The target is a DUF971 domain-containing protein from a Chloroflexota bacterium, and the sequence used here may be a single domain of it. The site is built mostly from beta strands, with neighboring loops and a little helix. Strands can offer a binder both backbone groups to pair with and side chains to rest against.

Target sequence: MSEERPRPVQIAVYRRSRVMRVGWSDEHESEHPWEHLRWNCPCAECQGEMGVPGRLRFTERLTEDQTSMVDAVEVGRYAVQPIWQDGHSTGIYSFDLLRRLCQCPECRSAAATGP

The binder is a nanobody that starts as: QVQLQESGGGLVAAGGSLRLSCAASGNTFGIIDEGWYRQAPGKERELVASISSFGSTDYADSVKGRFTISRDNAKNTVYLAMASLKPEDTAVYYCAAVKFDGGRLGIFVDDEYDYWGQGTQVTVSS

Structure prediction before any mutation:
């Protein structure tokens, strides 16, 4: 049986609710609050690299500008790159990462019961 | 090309209700988000409510709990049910839509709608 991996079909960035939503080919719509995305930014500055801690390890709070998304662009066919009000744009969120980060009620419940 | 036609506006007393309709026609396949905007005289146009093709809704804080957006896919029509109307809701209401062209991932930011109706006046008297 062939592996059928969900692909994103649309991405919408909502300024009032401060959320990014991704529609997927398996009819799921994932929900990504902007602050949650910023805390999970995969770039080396934010998360660190092997042996070098990232800035988020030492951060207690994110500012409004750090969590204000002003745009998002597709990178290749595998990721999205948010553009933040504070000028940060180094996070390349693979679609697989986005799917794992979904904060909709169903996905939050699944994550609470296991990795 | 998509054409949007609003209807259902009018004069209503404060505390009253109206339902706006936005009928879409033309090549409507691939619409990914639809919304209602309003513009009062001398003010900037503001988003009131939106609904995605997956059914997710979003509302301005000023209308939460009073307005409900919904869609009837069989009629290609989006509705805005407005209840507990206030004089501050007086404005021209516009329907808007954004469409994915079908050949690539569509990325939409909510102030970038491509298609607009001509507007319908809502006047709420005190």
């Amino acid at each position: 049986m062939s592996e059928e991996r969900p692909r994103p079909v649309q991405i919408a960035v909502y300024r009032r609710s401060r959320v990014m939503r991704v529609g997927w080919s398996d009819e799921h719509e994932s929900e990504h609050p902007w602050e949650h995305l910023r805390w999970n930014c995969p770039c080396a500055e934010c998360q660190g690299e092997m042996g070098v801690p990232g800035r988020l390890r030492f951060t207690e709070r994110l500012t409004e500008d750090q969590t204000s998304m002003v745009d998002a662009v597709e990178v290749g066919r595998y990721a999205v790159q948010p553009i933040w009000q504070d000028g940060h744009s180094t996070g390349i969120y693979s679609f697989d990462l986005l799917r794992r980060l979904c904060q909709c009620p169903e996905c939050r419940s699944a994550a609470a019961t296991g990795p | 090309q998509v054409q949007l036609q609003e209807s259902g506006g009018g004069l209503v007393a404060a505390g009253g209700s109206l339902r706006l309709s936005c009928a879409a026609s033309g090549n409507t396949f691939g619409i990914i988000d639809e919304g209602w905007y309003r513009q009062a005289p001398g003010k900037e146009r503001e988003l009131v409510a939106s609904i995605s093709s997956f059914g997710s809704t979003d509302y301005a804080d000023s209308v939460k709990g009073r307005f409900t957006i919904s869609r009837d896919n069989a009629k290609n029509t989006v509705y805005l049910a407005m209840a507990s109307l206030k004089p501050e809701d007086t404005a021209v209401y516009y329907c808007a839509a954004v469409k994915f062209d079908g050949g690539r991932l569509g990325i939409f930011v909510d102030d970038e709608y491509d298609y607009w109706g001509q507007g319908t006046q809502v006047t709420v008297s005190s």

Residues are numbered sequentially along each chain, with no antibody scheme. Nothing here is measured in a lab: every structure and every outcome comes from a model's prediction.

At the start, the binder's CDR3 loop lies along a target strand, with Gly106, Phe108 and Asp110 making backbone hydrogen bonds to the stretch from target Ile11 to Val13. CDR2 gathers around target Gln10 and Glu29, while CDR1 touches Gln10 and Tyr14. Each round makes its swaps on the parent, meaning the best design so far, and is judged against it.

Round 1 swaps Ile107→Glu in CDR3 and comes out far behind in the prediction. The isoleucine rests against target Ile11, Ala72 and Val73, all nonpolar. The variant has no reliable pose, but a likely cost is taking a charged carboxylate out of water and putting it on a greasy patch.

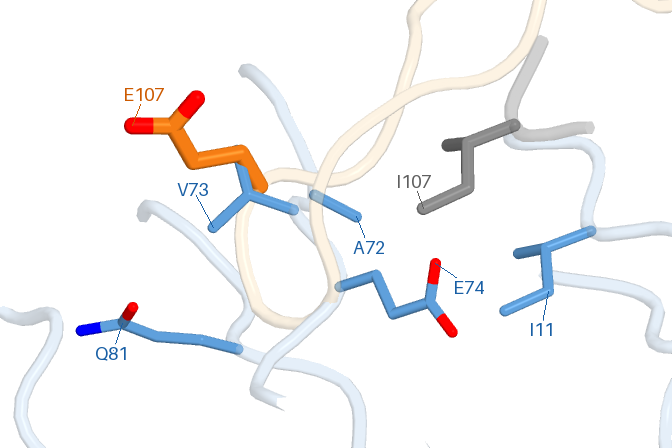
Ile107→Glu laid onto the parent's pose near target Ile11, Ala72 and Val73, with the old side chain gray, the new one orange and target residues blue. Throughout, dashed lines are the polar contacts of just the one model drawn; some don't hold up in repeat predictions, and the text doesn't count them.

Round 2 pairs Ile32→Thr in CDR1 with Phe54→Leu in CDR2, and it lands far behind. In the parent, both residues touch target Gln10, and the phenylalanine also covers Gly23, Glu27 and Glu29. Smaller side chains may cover too little, though the model cannot place this variant with confidence and the two effects cannot be separated.

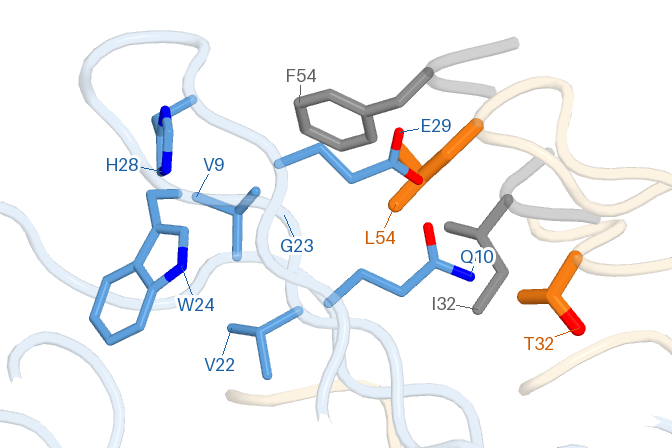
Ile32→Thr and Phe54→Leu near target Gln10, Gly23 and Glu29.

With Asp110→Trp in CDR3, round 3 comes out behind. The aspartate lies against target Tyr14 and Arg15, hydrogen bonds to the backbone of Arg15 and forms a salt bridge with Arg16. Tryptophan removes the charge and adds a bulky ring. Either could hurt, and there is no dependable pose to show which does.

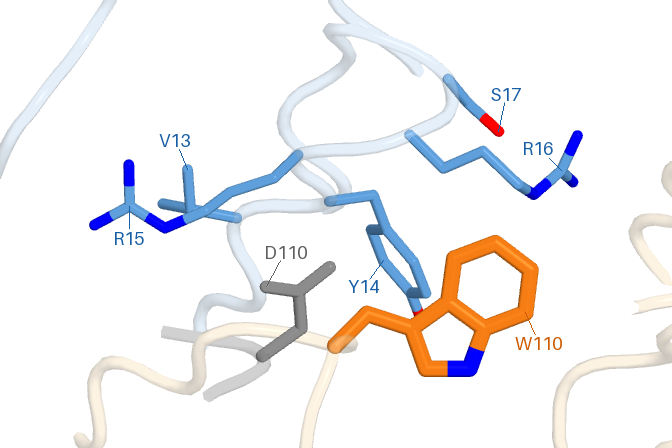
Asp110→Trp beside target Tyr14, Arg15 and Arg16.

Round 4 combines Leu105→Thr and Phe108→Tyr in CDR3 and trails the parent. Leu105 nestles among target Pro8, Val9, Gln10, Ile11, Glu74 and Phe95, while Phe108 leans on target Ala12. Both swaps add a hydroxyl where there was only hydrocarbon, which may suit these surfaces poorly. The variant's placement is uncertain, and neither swap can be blamed alone.

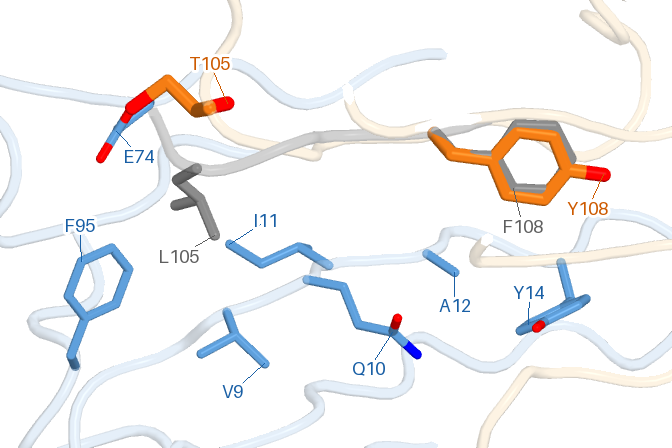
Leu105→Thr and Phe108→Tyr with target Val9, Ile11, Ala12 and Phe95.

Ser52→Lys and Ser53→Arg, both in CDR2, put round 5 far behind. The serines hydrogen bond to target Glu29 and Gln10, respectively. A positive charge near a glutamate sounds attractive, but no trustworthy pose emerges. Perhaps such long side chains overshoot partners that a short hydroxyl reaches comfortably.

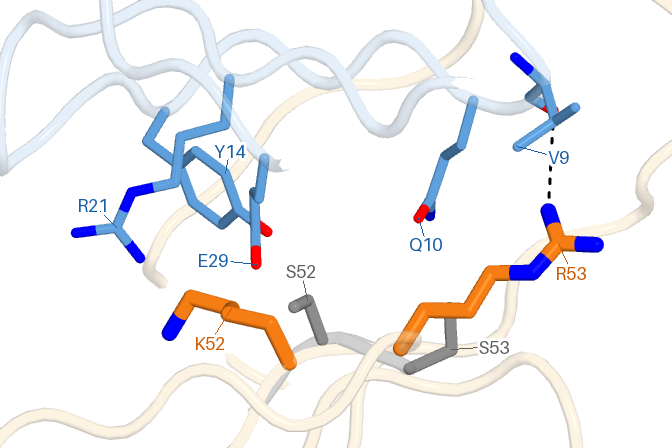
Ser52→Lys and Ser53→Arg near target Gln10, Arg21 and Glu29.

Round 6 tries Ser53→Leu in CDR2 with Leu105→Arg in CDR3 and falls behind. Leucine has no side-chain group to replace the serine's hydrogen bond to target Gln10, and arginine brings charge to the largely nonpolar spot by target Pro8, Ile11 and Phe95. Either is a plausible cost, but the model settles on no clear arrangement.

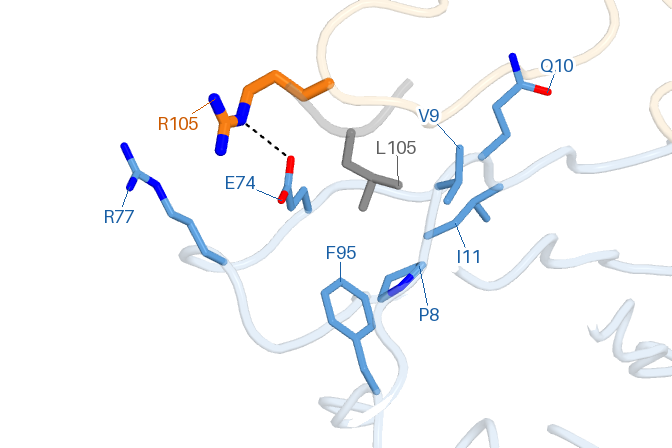
Leu105→Arg among target Pro8, Ile11, Glu74 and Phe95.

Ser53→Pro is the only swap in round 7, which finishes behind the parent. Proline lacks the hydroxyl available to bond with target Gln10, and it also restricts the CDR2 backbone. Without a reliable pose, a lost bond cannot be told apart from a distorted loop.

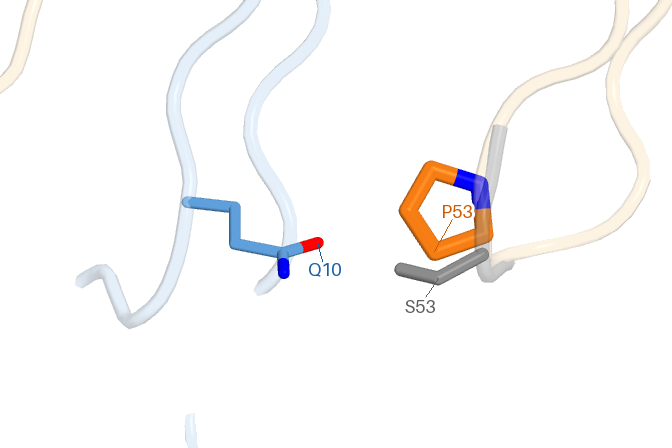
Ser53→Pro next to target Gln10.

Round 8 swaps Gly106→Ile in CDR3 and comes out far ahead in the prediction. Glycine offered only a backbone hydrogen bond to target Ile11. Isoleucine instead presses its side chain against target Ile11, Ala72, Val73, Glu74 and Val80, and binder Phe108 gains contact with target Val70 and Ala72.

Position 106 now occupies the patch that Ile107 held at the start, which suggests that the loop has slid along the strand by one residue. Fuller burial of nonpolar surface probably explains the gain. This design becomes the parent.

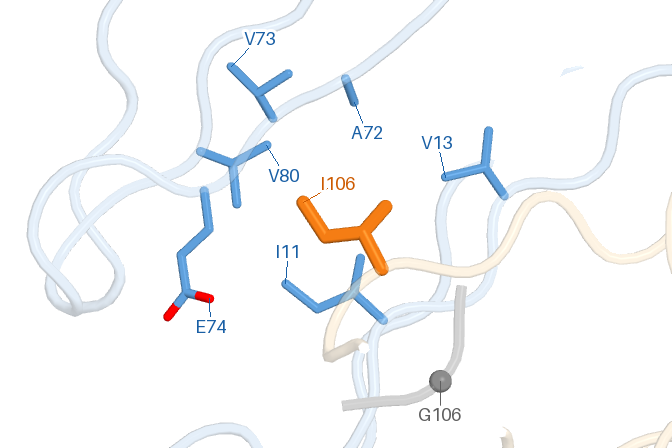
Gly106→Ile, with the old binder laid onto the new pose, near target Ile11, Ala72, Val73 and Val80.

Round 9 makes Phe54→Leu in CDR2 and Asp110→Gly in CDR3, and it comes out behind. The phenylalanine spans target Gly23, Glu27, His28 and Glu29, whereas leucine reaches only Glu29. Glycine gives up the aspartate's contacts with target Tyr14, Arg15 and Arg16, and binder Asp58 loses a salt bridge to target Arg21. Both swaps thin the interface, so both may contribute.

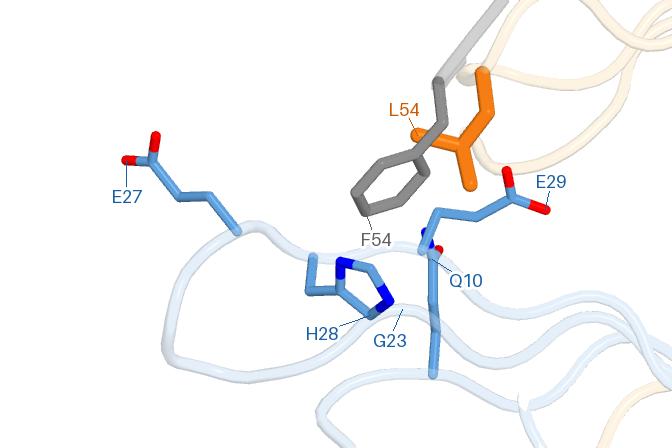
Phe54→Leu by target Gly23, Glu27, His28 and Glu29.

Arg104→Gly and Val109→Ile, both in CDR3, move round 10 ahead. Position 104 has no lasting target contact in either form. Ile109 keeps the valine's contacts with target Ala12 and Tyr14 and its backbone bond to Val13, then adds a backbone bond to Arg15. Elsewhere, binder Ile107 picks up target Ala12, Asp58 loses its bond to target Ser17, and Asp110 lets go of target Tyr14 and the Arg15 backbone.

Longer strand pairing may help, as may glycine's flexibility, but the round cannot separate them. Both swaps carry forward.

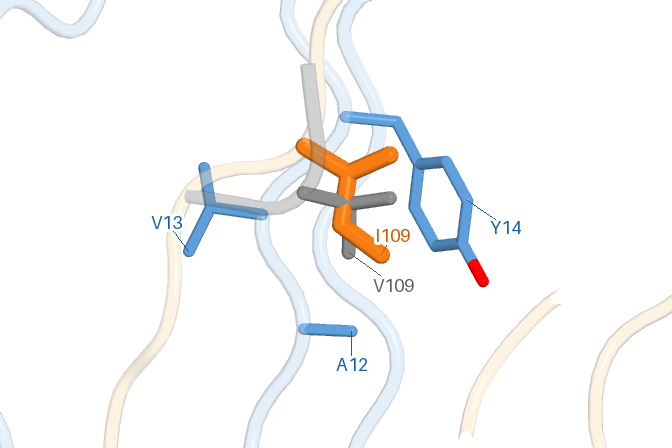
Val109→Ile alongside target Ala12, Val13 and Tyr14.

Round 11 introduces Ile107→Pro and drops far behind. In this parent, the backbone of Ile107 pairs with target Ile11 and Val13. Proline, which has no amide hydrogen to donate, keeps the Val13 bond but loses the one to Ile11. Binder Leu105 also loses its backbone bond to Ile11 and its contacts with target Pro8 and Val9. This end of the pairing seems to fray, and new contacts with target Arg16, Ser17 and Met69 do not make up for it.

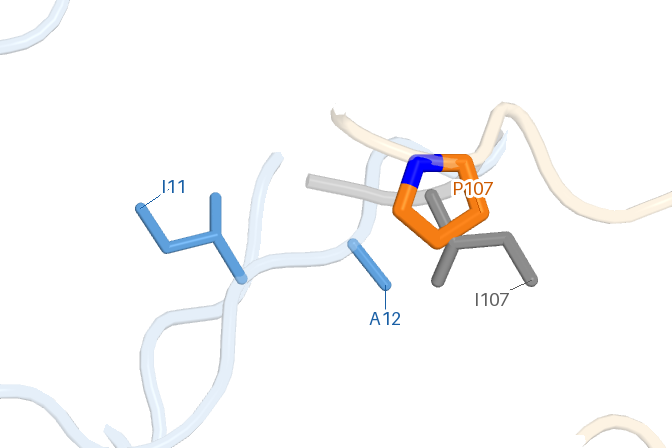
Ile107→Pro beside target Ile11 and Ala12.

Ile106→Phe leaves round 12 far behind the parent. The isoleucine's side-chain contacts around target Ile11, Ala72 and Val80 disappear, and phenylalanine makes only backbone bonds, to Val9 and Ile11. Binder Phe108 also comes off target Ala72, and Ile109 off target Ala12. The ring is probably too large or too flat for this spot, even though it is nonpolar.

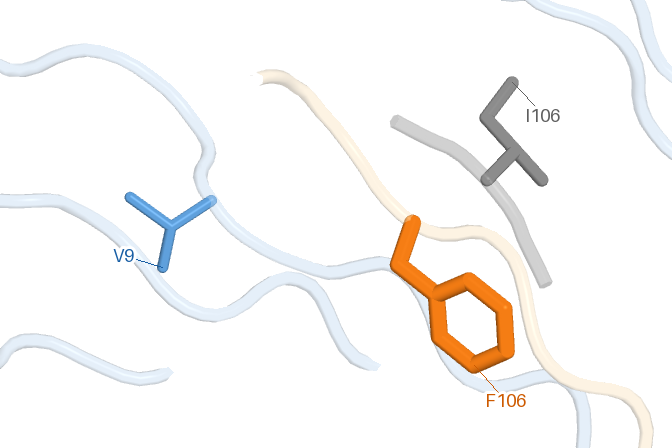
Ile106→Phe near target Val9, with the old binder laid onto the new pose.

Round 13 swaps Ile107→Arg and comes out ahead. Arginine keeps the backbone bonds to target Ile11 and Val13 while dropping the contact with Ala12. Binder Phe54 gains target Val9, Phe108 gains target Met69, and the backbone of Leu105 bonds to target Glu74. In exchange, Ile106 loses target Val80 and Ile109 loses target Ala12.

These trades do not clearly explain the gain, but the contrast with round 1 is useful. Position 107 then faced a nonpolar patch. Now it works through its backbone, which probably leaves room for a charged side chain. Arg107 stays in the new parent.

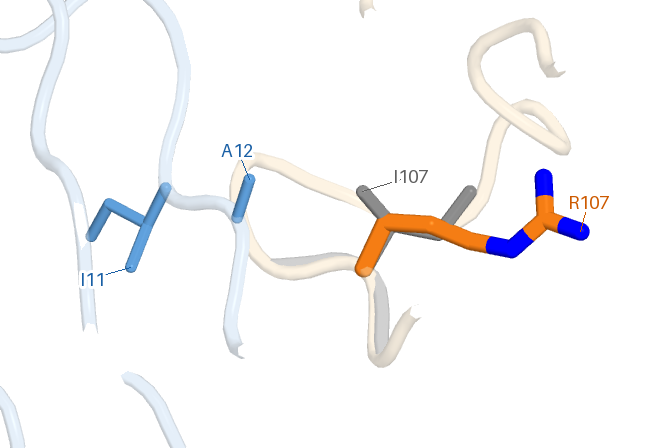
Ile107→Arg beside target Ile11 and Ala12.

With Phe108→Tyr alone, round 14 falls behind. The CDR3 phenylalanine sits among target Val13, Arg15, Met69, Val70, Asp71 and Ala72. Tyrosine adds hydrogen bonds to Asp71 and the backbone of Ala72 but no longer packs against Met69, Val70 or Ala72, and binder Phe54 loses target Val9. Satisfying the hydroxyl seems to cost more in nonpolar contact than the new bonds return.

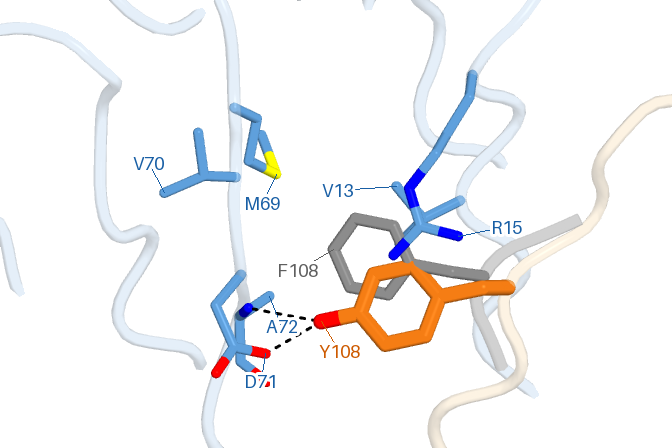
Phe108→Tyr among target Val13, Met69, Val70, Asp71 and Ala72.

Round 15 tests Phe54→Leu by itself, and the design comes out behind. The CDR2 ring covers target Val9, Gln10, Gly23, Glu27, His28 and Glu29, of which leucine keeps only Gly23 and Glu29. Binder Ile32 also loses target Gln10, and Leu105 loses its bond to target Glu74. Unlike rounds 2 and 9, this one isolates the swap, and it suggests that this surface needs the breadth of an aromatic ring.

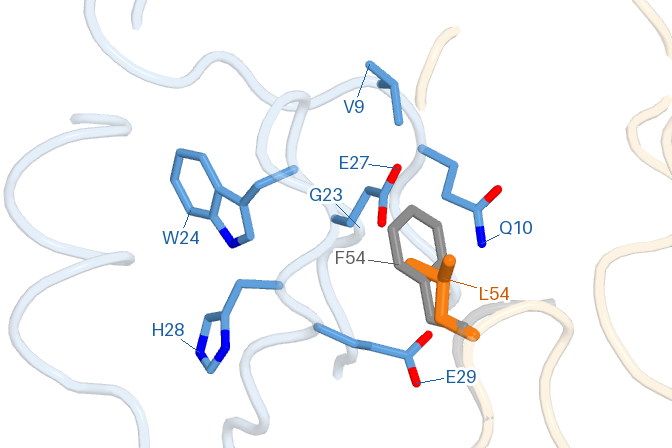
Phe54→Leu with target Val9, Gln10, Gly23, Glu27, His28 and Glu29.

The best design is the one from round 13, carrying Arg104→Gly, Gly106→Ile, Ile107→Arg and Val109→Ile, all in CDR3. It comes out far ahead of the start in the prediction, and its interface is modelled with confidence.

Final sequence: QVQLQESGGGLVAAGGSLRLSCAASGNTFGIIDEGWYRQAPGKERELVASISSFGSTDYADSVKGRFTISRDNAKNTVYLAMASLKPEDTAVYYCAAVKFDGGGLIRFIDDEYDYWGQGTQVTVSS

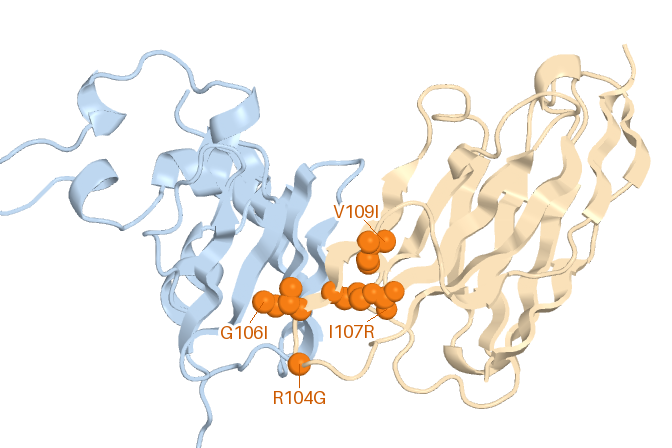
The whole final complex, with the target pale blue, the binder pale orange and the side chains that differ from the start as orange spheres.

Against this target, the predictions favor a CDR3 that pairs like an extra strand, with the backbone of binder positions 105, 107 and 109 bonding along target Ile11, Val13 and Arg15. Arginine at 107 and isoleucine at 109 both suit that arrangement, the latter tested only alongside glycine at 104. Well-fitted nonpolar side chains complete it: leucine at 105 by target Pro8 and Val9, isoleucine at 106 against target Ile11, Ala72 and Val73, and phenylalanine at 108 by target Met69 and Val70. In CDR2, the predictions favor a broad ring at 54 and small hydrogen-bonding residues at 52 and 53. The best design also has Asp58 and Asp111 meeting target Arg21 and Arg16, though neither aspartate is tested by a swap.

The predictions argue against proline at 53 or 107, phenylalanine at 106, tyrosine at 108, leucine at 54, tryptophan at 110, a pair of long basic residues at 52 and 53, and a carboxylate facing the nonpolar patch around target Ile11.